The target is thiamine diphosphokinase from a member of the Coriobacteriales, an enzyme that makes thiamine diphosphate, the active form of vitamin B1. The chain used here may be only one domain of the protein.

Target sequence: MERGSSPSESKKRFRALLVGGSPEPSSLELVRELAHDSEMVVGVDRGANVCLAAGIVCDLFVGDADTISPEALAWVKKTCPDEELFDTEKYATDLALAFLSLRERYGLSASGVTQLRATGNKVFGERDAVSNATLAGQVAVSCASGGKPDHLLGVFGTLAENADLSPVLIEDNFECHILSPGGTKDWEIASTYAGSTFSLFALAPDTYVSEQGMEWDLERCYIPVLSDLGVSNVIGPDGARCTCHSGVAAAFLR

The site combines several kinds of surface. Its helices offer nonpolar residues (Leu28, Ala35, Leu52, Ala53, Ala54, Ala74), the aromatic Trp75, and the basic Arg32 and Lys78, with His36 nearby. Loop residues Gly55, Ile56, Val57 and Asp59 add exposed backbone, a greasy patch and one acid.

The binder is a 93-residue minibinder, rich in strands and in acidic residues.

Starting design: MRATGEKDGVAVTVDFDPDERNQAVDATMTVDGEPVDGTAYAAPIDDDDDDSVALNYDADDGDIYTIVLTYDADDVDEDGDVDADLDLFSVLN

A model of the two together, with the target as the first chain:
Amino acid sequence: MERGSSPSESKKRFRALLVGGSPEPSSLELVRELAHDSEMVVGVDRGANVCLAAGIVCDLFVGDADTISPEALAWVKKTCPDEELFDTEKYATDLALAFLSLRERYGLSASGVTQLRATGNKVFGERDAVSNATLAGQVAVSCASGGKPDHLLGVFGTLAENADLSPVLIEDNFECHILSPGGTKDWEIASTYAGSTFSLFALAPDTYVSEQGMEWDLERCYIPVLSDLGVSNVIGPDGARCTCHSGVAAAFLR
Amino acid sequence: MRATGEKDGVAVTVDFDPDERNQAVDATMTVDGEPVDGTAYAAPIDDDDDDSVALNYDADDGDIYTIVLTYDADDVDEDGDVDADLDLFSVLN
Repeated sequence: MERGSSPSESKKRFRALLVGGSPEPSSLELVRELAHDSEMVVGVDRGANVCLAAGIVCDLFVGDADTISPEALAWVKKTCPDEELFDTEKYATDLALAFLSLRERYGLSASGVTQLRATGNKVFGERDAVSNATLAGQVAVSCASGGKPDHLLGVFGTLAENADLSPVLIEDNFECHILSPGGTKDWEIASTYAGSTFSLFALAPDTYVSEQGMEWDLERCYIPVLSDLGVSNVIGPDGARCTCHSGVAAAFLR
Repeated sequence: MRATGEKDGVAVTVDFDPDERNQAVDATMTVDGEPVDGTAYAAPIDDDDDDSVALNYDADDGDIYTIVLTYDADDVDEDGDVDADLDLFSVLN
């Protein structure tokens, strides 16, 4: 009986939390709050070290066991029921593999879509690719920013490739929603954020956005890939709204 | 539910919801008989063979204790209390 229930009945905001292996992770307090607000937790590579320090039990570990501390590996082996281990010869990043696992093993699909049973496609052979679990909401990613600039750019590439899953990069000092027509199309920002800095970057060609309720508004405005046209706007006193009409946008609130 | 455990000078009592994953909880800890102030987080471990809860005690002095409490669900009394076996997994700082 989730409909009509009060928020205090533990409705989770996030379908999953992916805890990344940034050398400069966010605070344990943030990660614990995100884990509590998530239906499942995925430890990604060195993110298992953060999970150990925060006392977070992961539902899935994705990564190379040789890159995490012995204590974190023991924690994963003791507490985590599912693992996807890979060697270093993979051409996909650990974060990209985590998103792939969410789709193929846990049945995650576009945000806001009624839970879909995967098509029953058995292309994976020995295991079911279909999950009957209903996961709703956004996919939180944390502890994935910081470190080397080229790695950070790769993180946003992976987020853009998974825009239909409505990823949100949440760190101590900012949150970044990945907007797209197939994922999170609209972000309504509450008036409690009045005065906050809002910046928007296009991550795909043909990105058109609207922004209302800000210091300067945009109406179906074309944003060239990685252009600085949308940088350092300000949320107005009554809140704001951002819409991604086409393409993919990274929208930062700080 | 309340689990209590002690081993090798570390003693804890934790109040937790066995039906909730990754949760902030009330807990108390002593180390070598001395109270340690801190905040606690817990998660029941999903294991068909054992009843256990992971406890992370973030002490105010900066140490982070990671503990697994293992118990038998049949031993939980009508008040929800149980004695558990304590395994100290790590202490990080």

In the starting model, binder Arg21 pairs with target Asp59, and binder Asn22 sits against target Ala35 and Ile56. On strand 4, binder Tyr41 covers target Arg32, while on strand 5 binder Asn56 and Asp58 both bond to that same arginine. Binder Ala54, Thr66 and Phe89 gather around target Trp75. Structures and outcomes alike are a prediction model's reasonable guesses, not laboratory measurements. Each round compares a variant with the best design so far.

Round 1 puts histidine in place of Asn56. It underperforms the best design so far in silico, so the starting design stays. Asn56, in the middle of strand 5, hydrogen-bonds to target Arg32 and to the backbone of target Ala53, and lies against target Ala54 and Gly55. Histidine keeps the arginine bond but swaps the Ala53 backbone for that of Gly55. The larger ring probably cannot reproduce asparagine's pair of bonds.

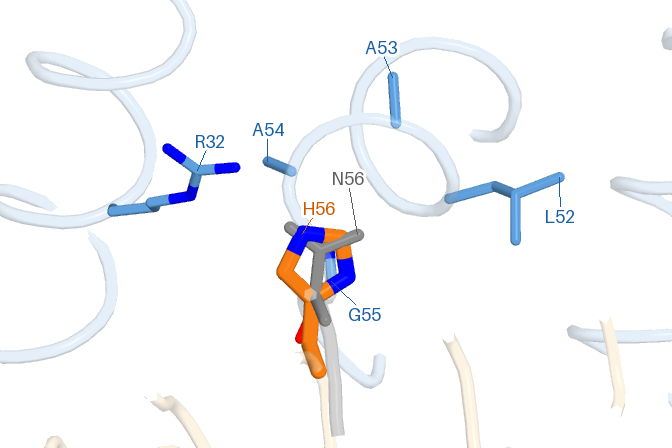
Asn56 (gray) replaced by histidine (orange), with target residues Arg32, Leu52, Ala53, Ala54 and Gly55 in blue. Each close-up shows one of several predicted models, with close polar atoms joined by dashes; some don't hold up in repeat predictions, and the text doesn't count them.

Round 2 places arginine at Tyr41. This replacement also underperforms in silico, and the starting design is kept. Tyr41 is on strand 4, where its ring rests on target Arg32. The new side chain still touches that residue, but now two positive charges sit close together, and their repulsion is a likely reason for the drop.

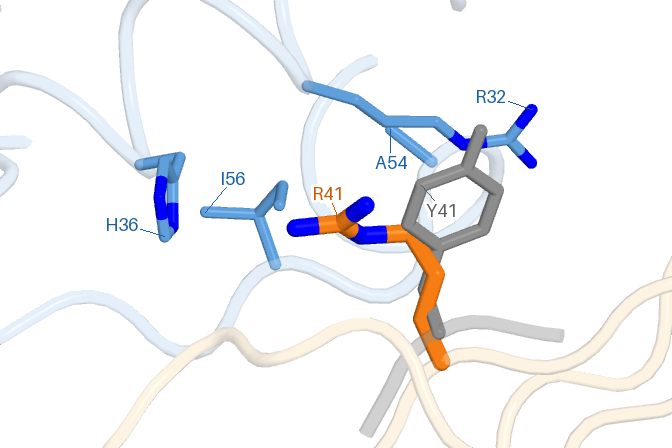
Arginine in place of Tyr41, with target residues Arg32, His36, Ala54 and Ile56.

Round 3 returns to strand 5, with glutamine in place of Asn56. In silico the variant underperforms the best design so far and is set aside. Glutamine has the same amide group on a longer side chain. It bonds to the backbones of target Ala53 and Gly55, but the bond to target Arg32 is gone. The extra length seems to cost the arginine contact, even with the chemistry unchanged.

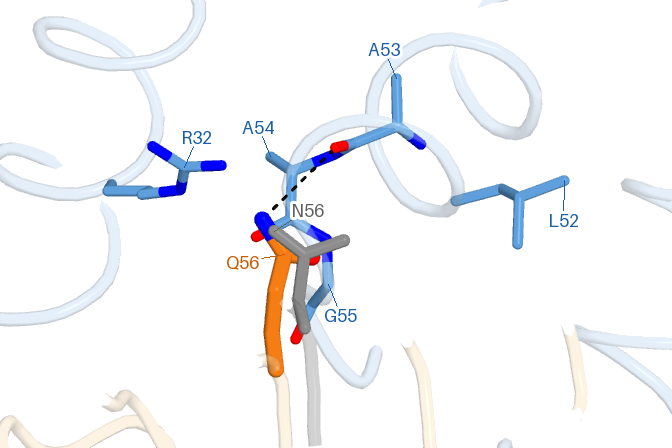
Glutamine in place of Asn56, with target residues Arg32, Leu52, Ala53, Ala54 and Gly55.

Round 4 tries serine in place of Asp58. The result is level with the best design so far in silico, and without a gain the replacement is not carried forward. Asp58, also on strand 5, forms a salt bridge with target Arg32. Serine has no charge but still hydrogen-bonds to that arginine, which may be why so little changes.

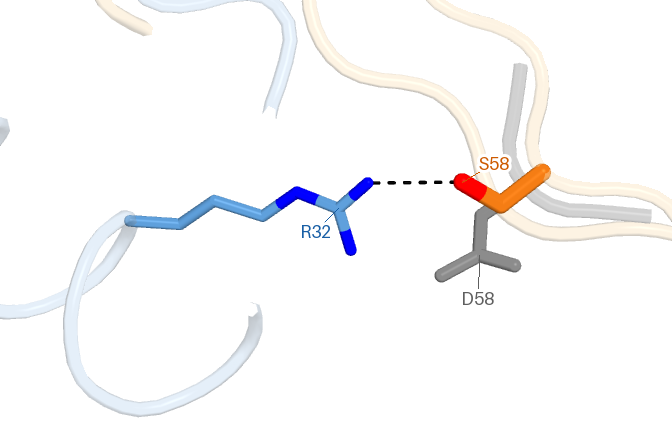
Serine in place of Asp58, with target residue Arg32.

Round 5 makes two replacements together: aspartate for Glu20 and leucine for Ile67. The pair outperforms the starting design in silico and becomes the best design so far. Glu20 lies in a loop, where it pairs with target Lys12 and touches target His36; the shorter aspartate keeps the negative charge but makes only marginal contact with both. Residue 67, on strand 6, has no steady contact with the target before or after. The contacts therefore don't explain the gain, and this round alone cannot divide it between the two changes.

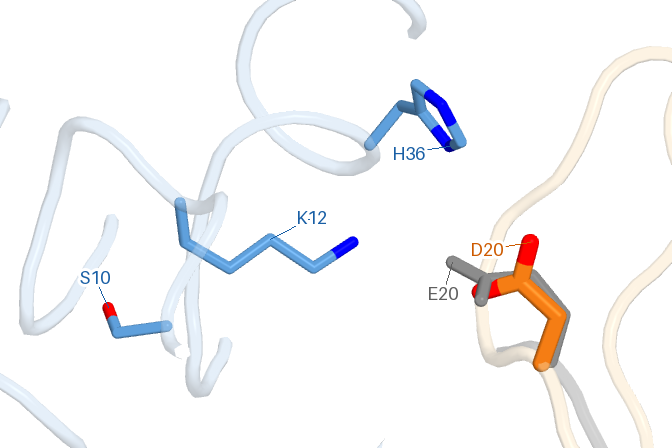
Aspartate in place of Glu20, with target residues Ser10, Lys12 and His36.

Round 6 puts serine in place of Ala43. The new design outperforms its predecessor in silico and takes over as the best so far. Position 43 is on strand 4 and rests against target Val57, and serine does the same. The listed contact is identical, so it gives no reason for the improvement; it shows only that a small polar residue is tolerated next to this valine.

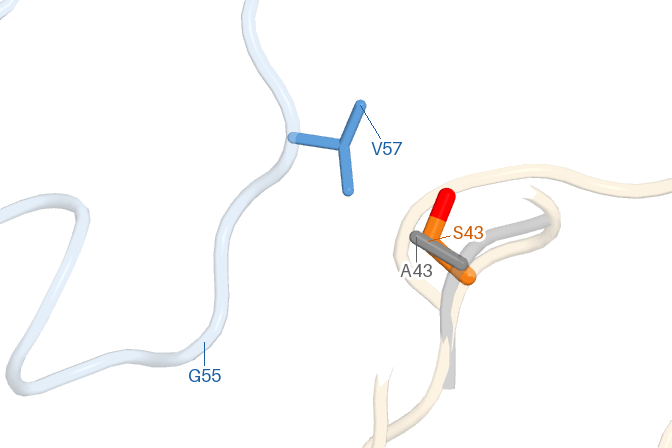
Serine in place of Ala43, with target residues Gly55 and Val57.

Round 7 combines glutamate for Asp20, which restores the original residue there, with leucine for Tyr41. This double variant underperforms by a wide margin in silico, and neither replacement is kept. Glutamate only grazes target Lys12 and His36, whereas aspartate is now modelled in a salt bridge with that lysine. Leucine still covers target Arg32 and adds target Ile56, so contact is not lost at position 41. It does lose an aromatic ring, a good partner for a positive charge, though the round cannot say which change does the damage.

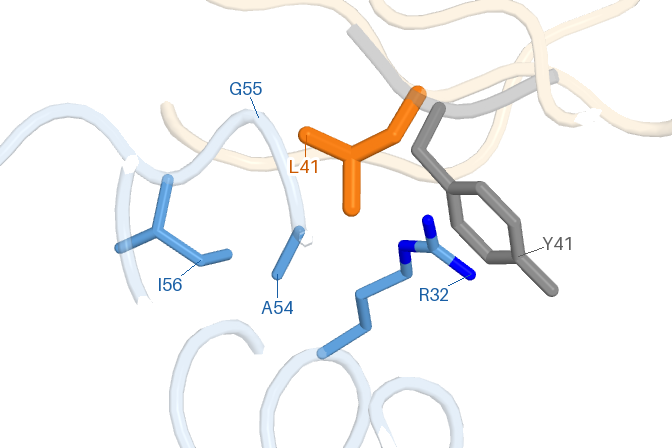
Leucine in place of Tyr41, with target residues Arg32, Ala54, Gly55 and Ile56.

Round 8 tests position 41 alone, with isoleucine in place of Tyr41. It underperforms in silico, and tyrosine stays. Isoleucine still leans on target Arg32, and binder Asp58 now rests on it too. An aliphatic side chain can cover the arginine, but it offers neither the ring nor the hydroxyl of tyrosine, which probably matters here.

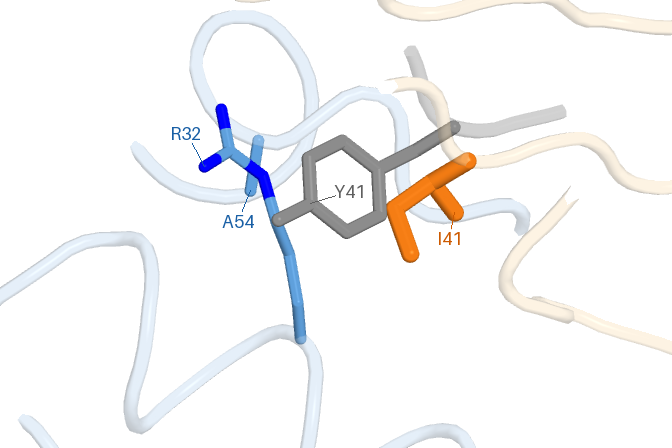
Isoleucine in place of Tyr41, with target residues Arg32 and Ala54.

Round 9 changes two strand 5 positions at once: asparagine for Ala54 and histidine for Asp58. In silico the variant falls far below the best design so far and is dropped. Asparagine gains contacts, touching target Val57 and Trp75 and hydrogen-bonding to the tryptophan. Histidine, by contrast, makes no steady contact, so the salt bridge from Asp58 to target Arg32 disappears. That loss is a plausible cause, but the effect of asparagine is not isolated.

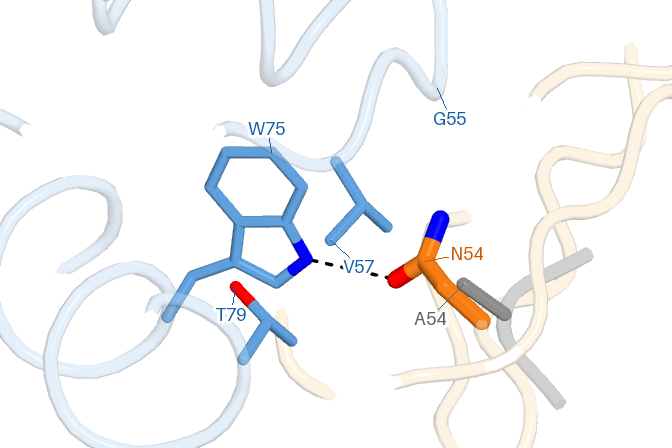
Asparagine in place of Ala54, with target residues Gly55, Val57, Trp75 and Thr79.

Round 10 pairs aspartate for Asn22 with tyrosine for Asp58. Its predicted performance is far worse, and the best design so far is unchanged. The loop residue Asn22 touches target Ala35 and Ile56 and bonds to the backbone of target Val57; aspartate trades all of this for contact with target His36. Tyr58 reaches target Arg32 and the backbone of target Ala54, yet the unchanged Asn56 loses both its hydrogen bonds. The bulky newcomer may disturb its neighborhood, though the two replacements cannot be separated.

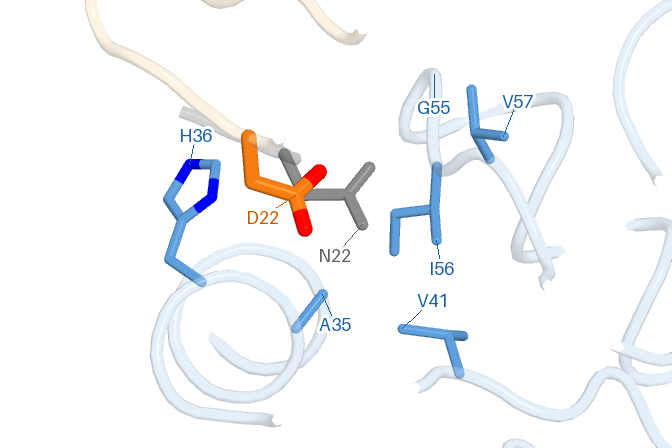
Aspartate in place of Asn22, with target residues Ala35, His36, Val41, Gly55, Ile56 and Val57.

Round 11 introduces two aromatics, phenylalanine for Gln23 and tryptophan for Asn56. The double variant underperforms heavily in silico and is not carried forward. Phe23, in the loop, gains contact with target Glu33 and His36. Trp56 keeps the bond to the Ala53 backbone and lies over target Arg32, but no longer hydrogen-bonds to it, and binder Asp58 loses its salt bridge to the same arginine. Tryptophan's size may be crowding out these polar contacts, though Phe23 could share the blame.

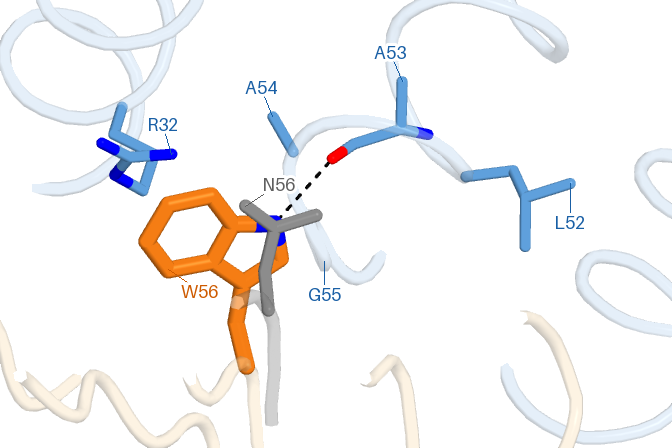
Tryptophan in place of Asn56, with target residues Arg32, Leu52, Ala53, Ala54 and Gly55.

Round 12 puts tyrosine in place of Asn56, with no other change. It too lands far below the best design so far in silico, and asparagine remains. Tyrosine bonds to target Arg32 and touches more of the surface than asparagine does, including target Ala53. But the bond to the Ala53 backbone goes, as does the salt bridge from binder Asp58 to Arg32. Added contact apparently does not repay the lost polar network.

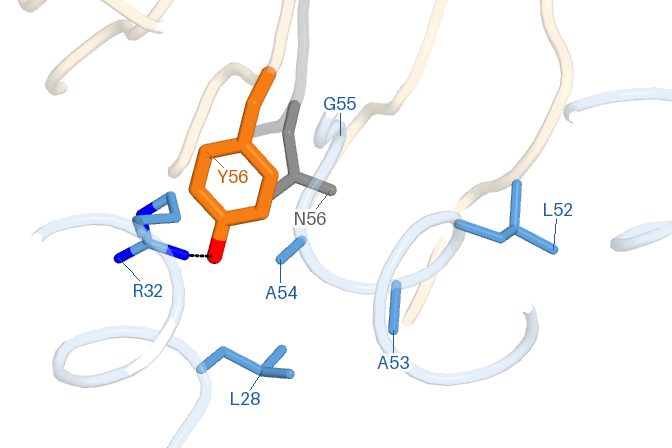
Tyrosine in place of Asn56, with target residues Leu28, Arg32, Leu52, Ala53, Ala54 and Gly55.

Round 13 reverses a charge, with glutamate in place of Arg21. The variant underperforms in silico, so arginine stays. In the loop, Arg21 forms a salt bridge with target Asp59 and a hydrogen bond to the backbone of target Val57. Glutamate sets one acid beside another, and repulsion in place of attraction is the likely problem.

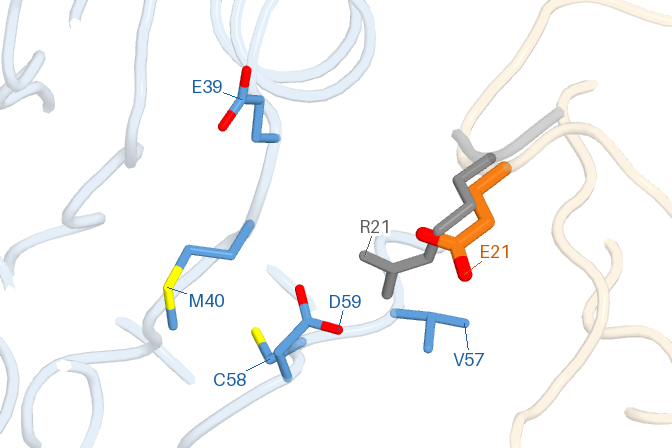
Glutamate in place of Arg21, with target residues Glu39, Met40, Val57, Cys58 and Asp59.

Round 14 puts isoleucine back in place of Leu67. In silico it performs about the same as the best design so far, which keeps its leucine. Neither side chain makes steady contact with the target, which fits the small effect. It also hints that the gain in round 5 owes more to Asp20 than to Leu67, although the background has changed since then.

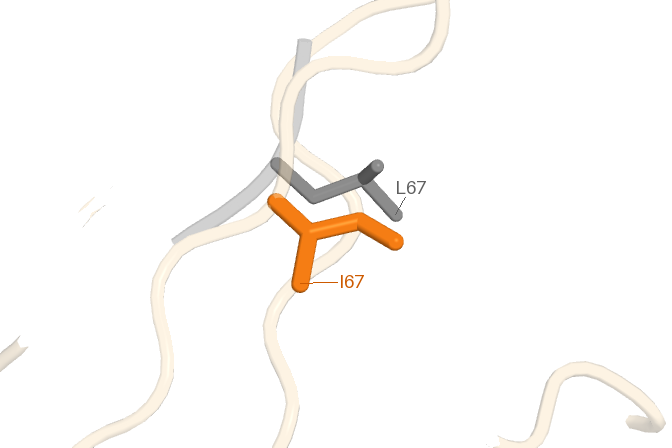
Isoleucine in place of Leu67, with no target residue close enough to be drawn.

Round 15 places histidine at Asn22. The replacement outperforms the previous best in silico and is carried forward. His22 keeps the loop's contacts with target Ala35 and Ile56 and the bond to the backbone of target Val57. It adds contact with target His36 and Val57, and its own backbone bonds to His36. Histidine's ring can both cover nonpolar surface and hydrogen-bond, which probably suits this mixed patch.

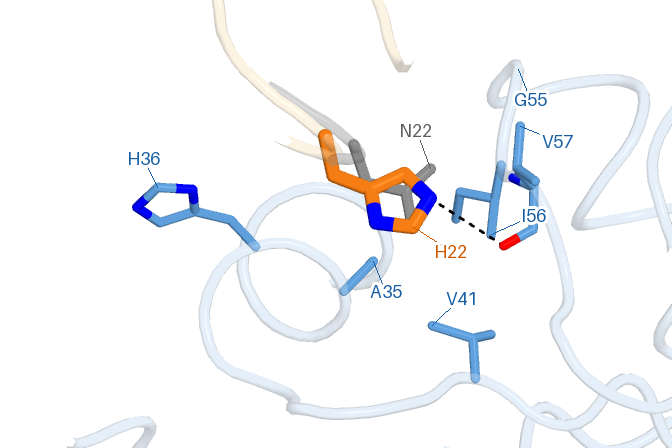
Histidine in place of Asn22, with target residues Ala35, His36, Val41, Gly55, Ile56 and Val57.

Round 16 joins tyrosine for Ala24 with proline for Thr66. The pair underperforms severely in silico, and the best design so far stands. Tyr24, in the loop, merely grazes target Glu29 and Arg32, while the nearby Arg21, His22 and Gln23 each lose a hydrogen bond to the target. On strand 6, Pro66 still touches target Leu52 and Trp75 but cannot make threonine's side-chain bond to the Leu52 backbone. Either change could be responsible.

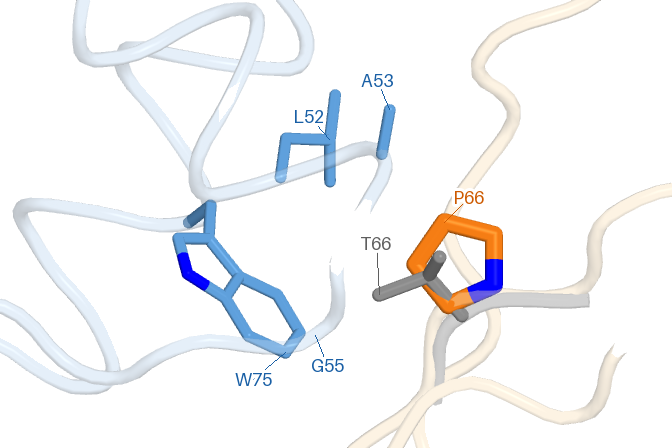
Proline in place of Thr66, with target residues Leu52, Ala53, Gly55 and Trp75.

The overall best is therefore the design from round 15, which differs from the start by Asp20, His22, Ser43 and Leu67. It far outperforms the starting design in silico.

Final design: MRATGEKDGVAVTVDFDPDDRHQAVDATMTVDGEPVDGTAYASPIDDDDDDSVALNYDADDGDIYTLVLTYDADDVDEDGDVDADLDLFSVLN

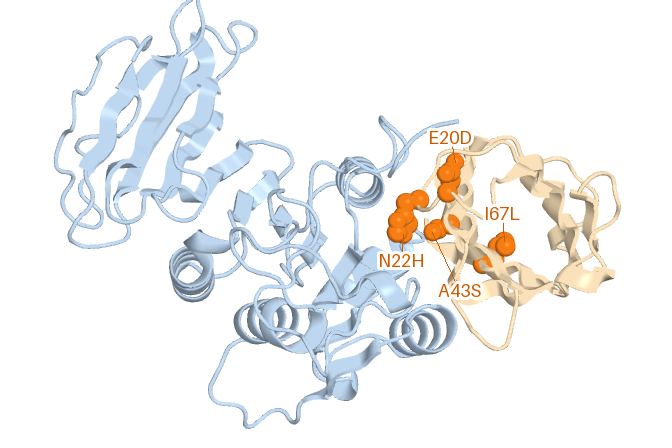
The whole final complex, with the target pale blue, the binder pale orange and the side chains that differ from the start shown as orange spheres.

Taken together, the predictions favor a binder that meets target Arg32 with a precise polar group. Position 56 wants asparagine: histidine, glutamine and tyrosine each do worse alone, tryptophan fails in a pair, and none keeps both of asparagine's bonds. Position 58 wants a small side chain that can bond to the arginine; aspartate and serine are predicted to be about equal, while histidine and tyrosine appear only in failed pairs. Position 41 favors tyrosine over arginine or isoleucine, and leucine fares badly alongside another change.

Around the target's loop, position 21 wants a positive charge facing Asp59, and position 22 favors histidine, which covers the nonpolar patch while hydrogen-bonding. Serine is preferred to alanine at position 43, for reasons the contacts leave open. Near target Trp75, keeping Ala54 and Thr66 is the cautious choice, since their replacements were tried only in pairs. Phe89 and Val68 also line that area but remain untested. What to avoid is like charge beside Arg32 or Asp59, and bulk on strand 5 that gains surface at the expense of hydrogen bonds and salt bridges.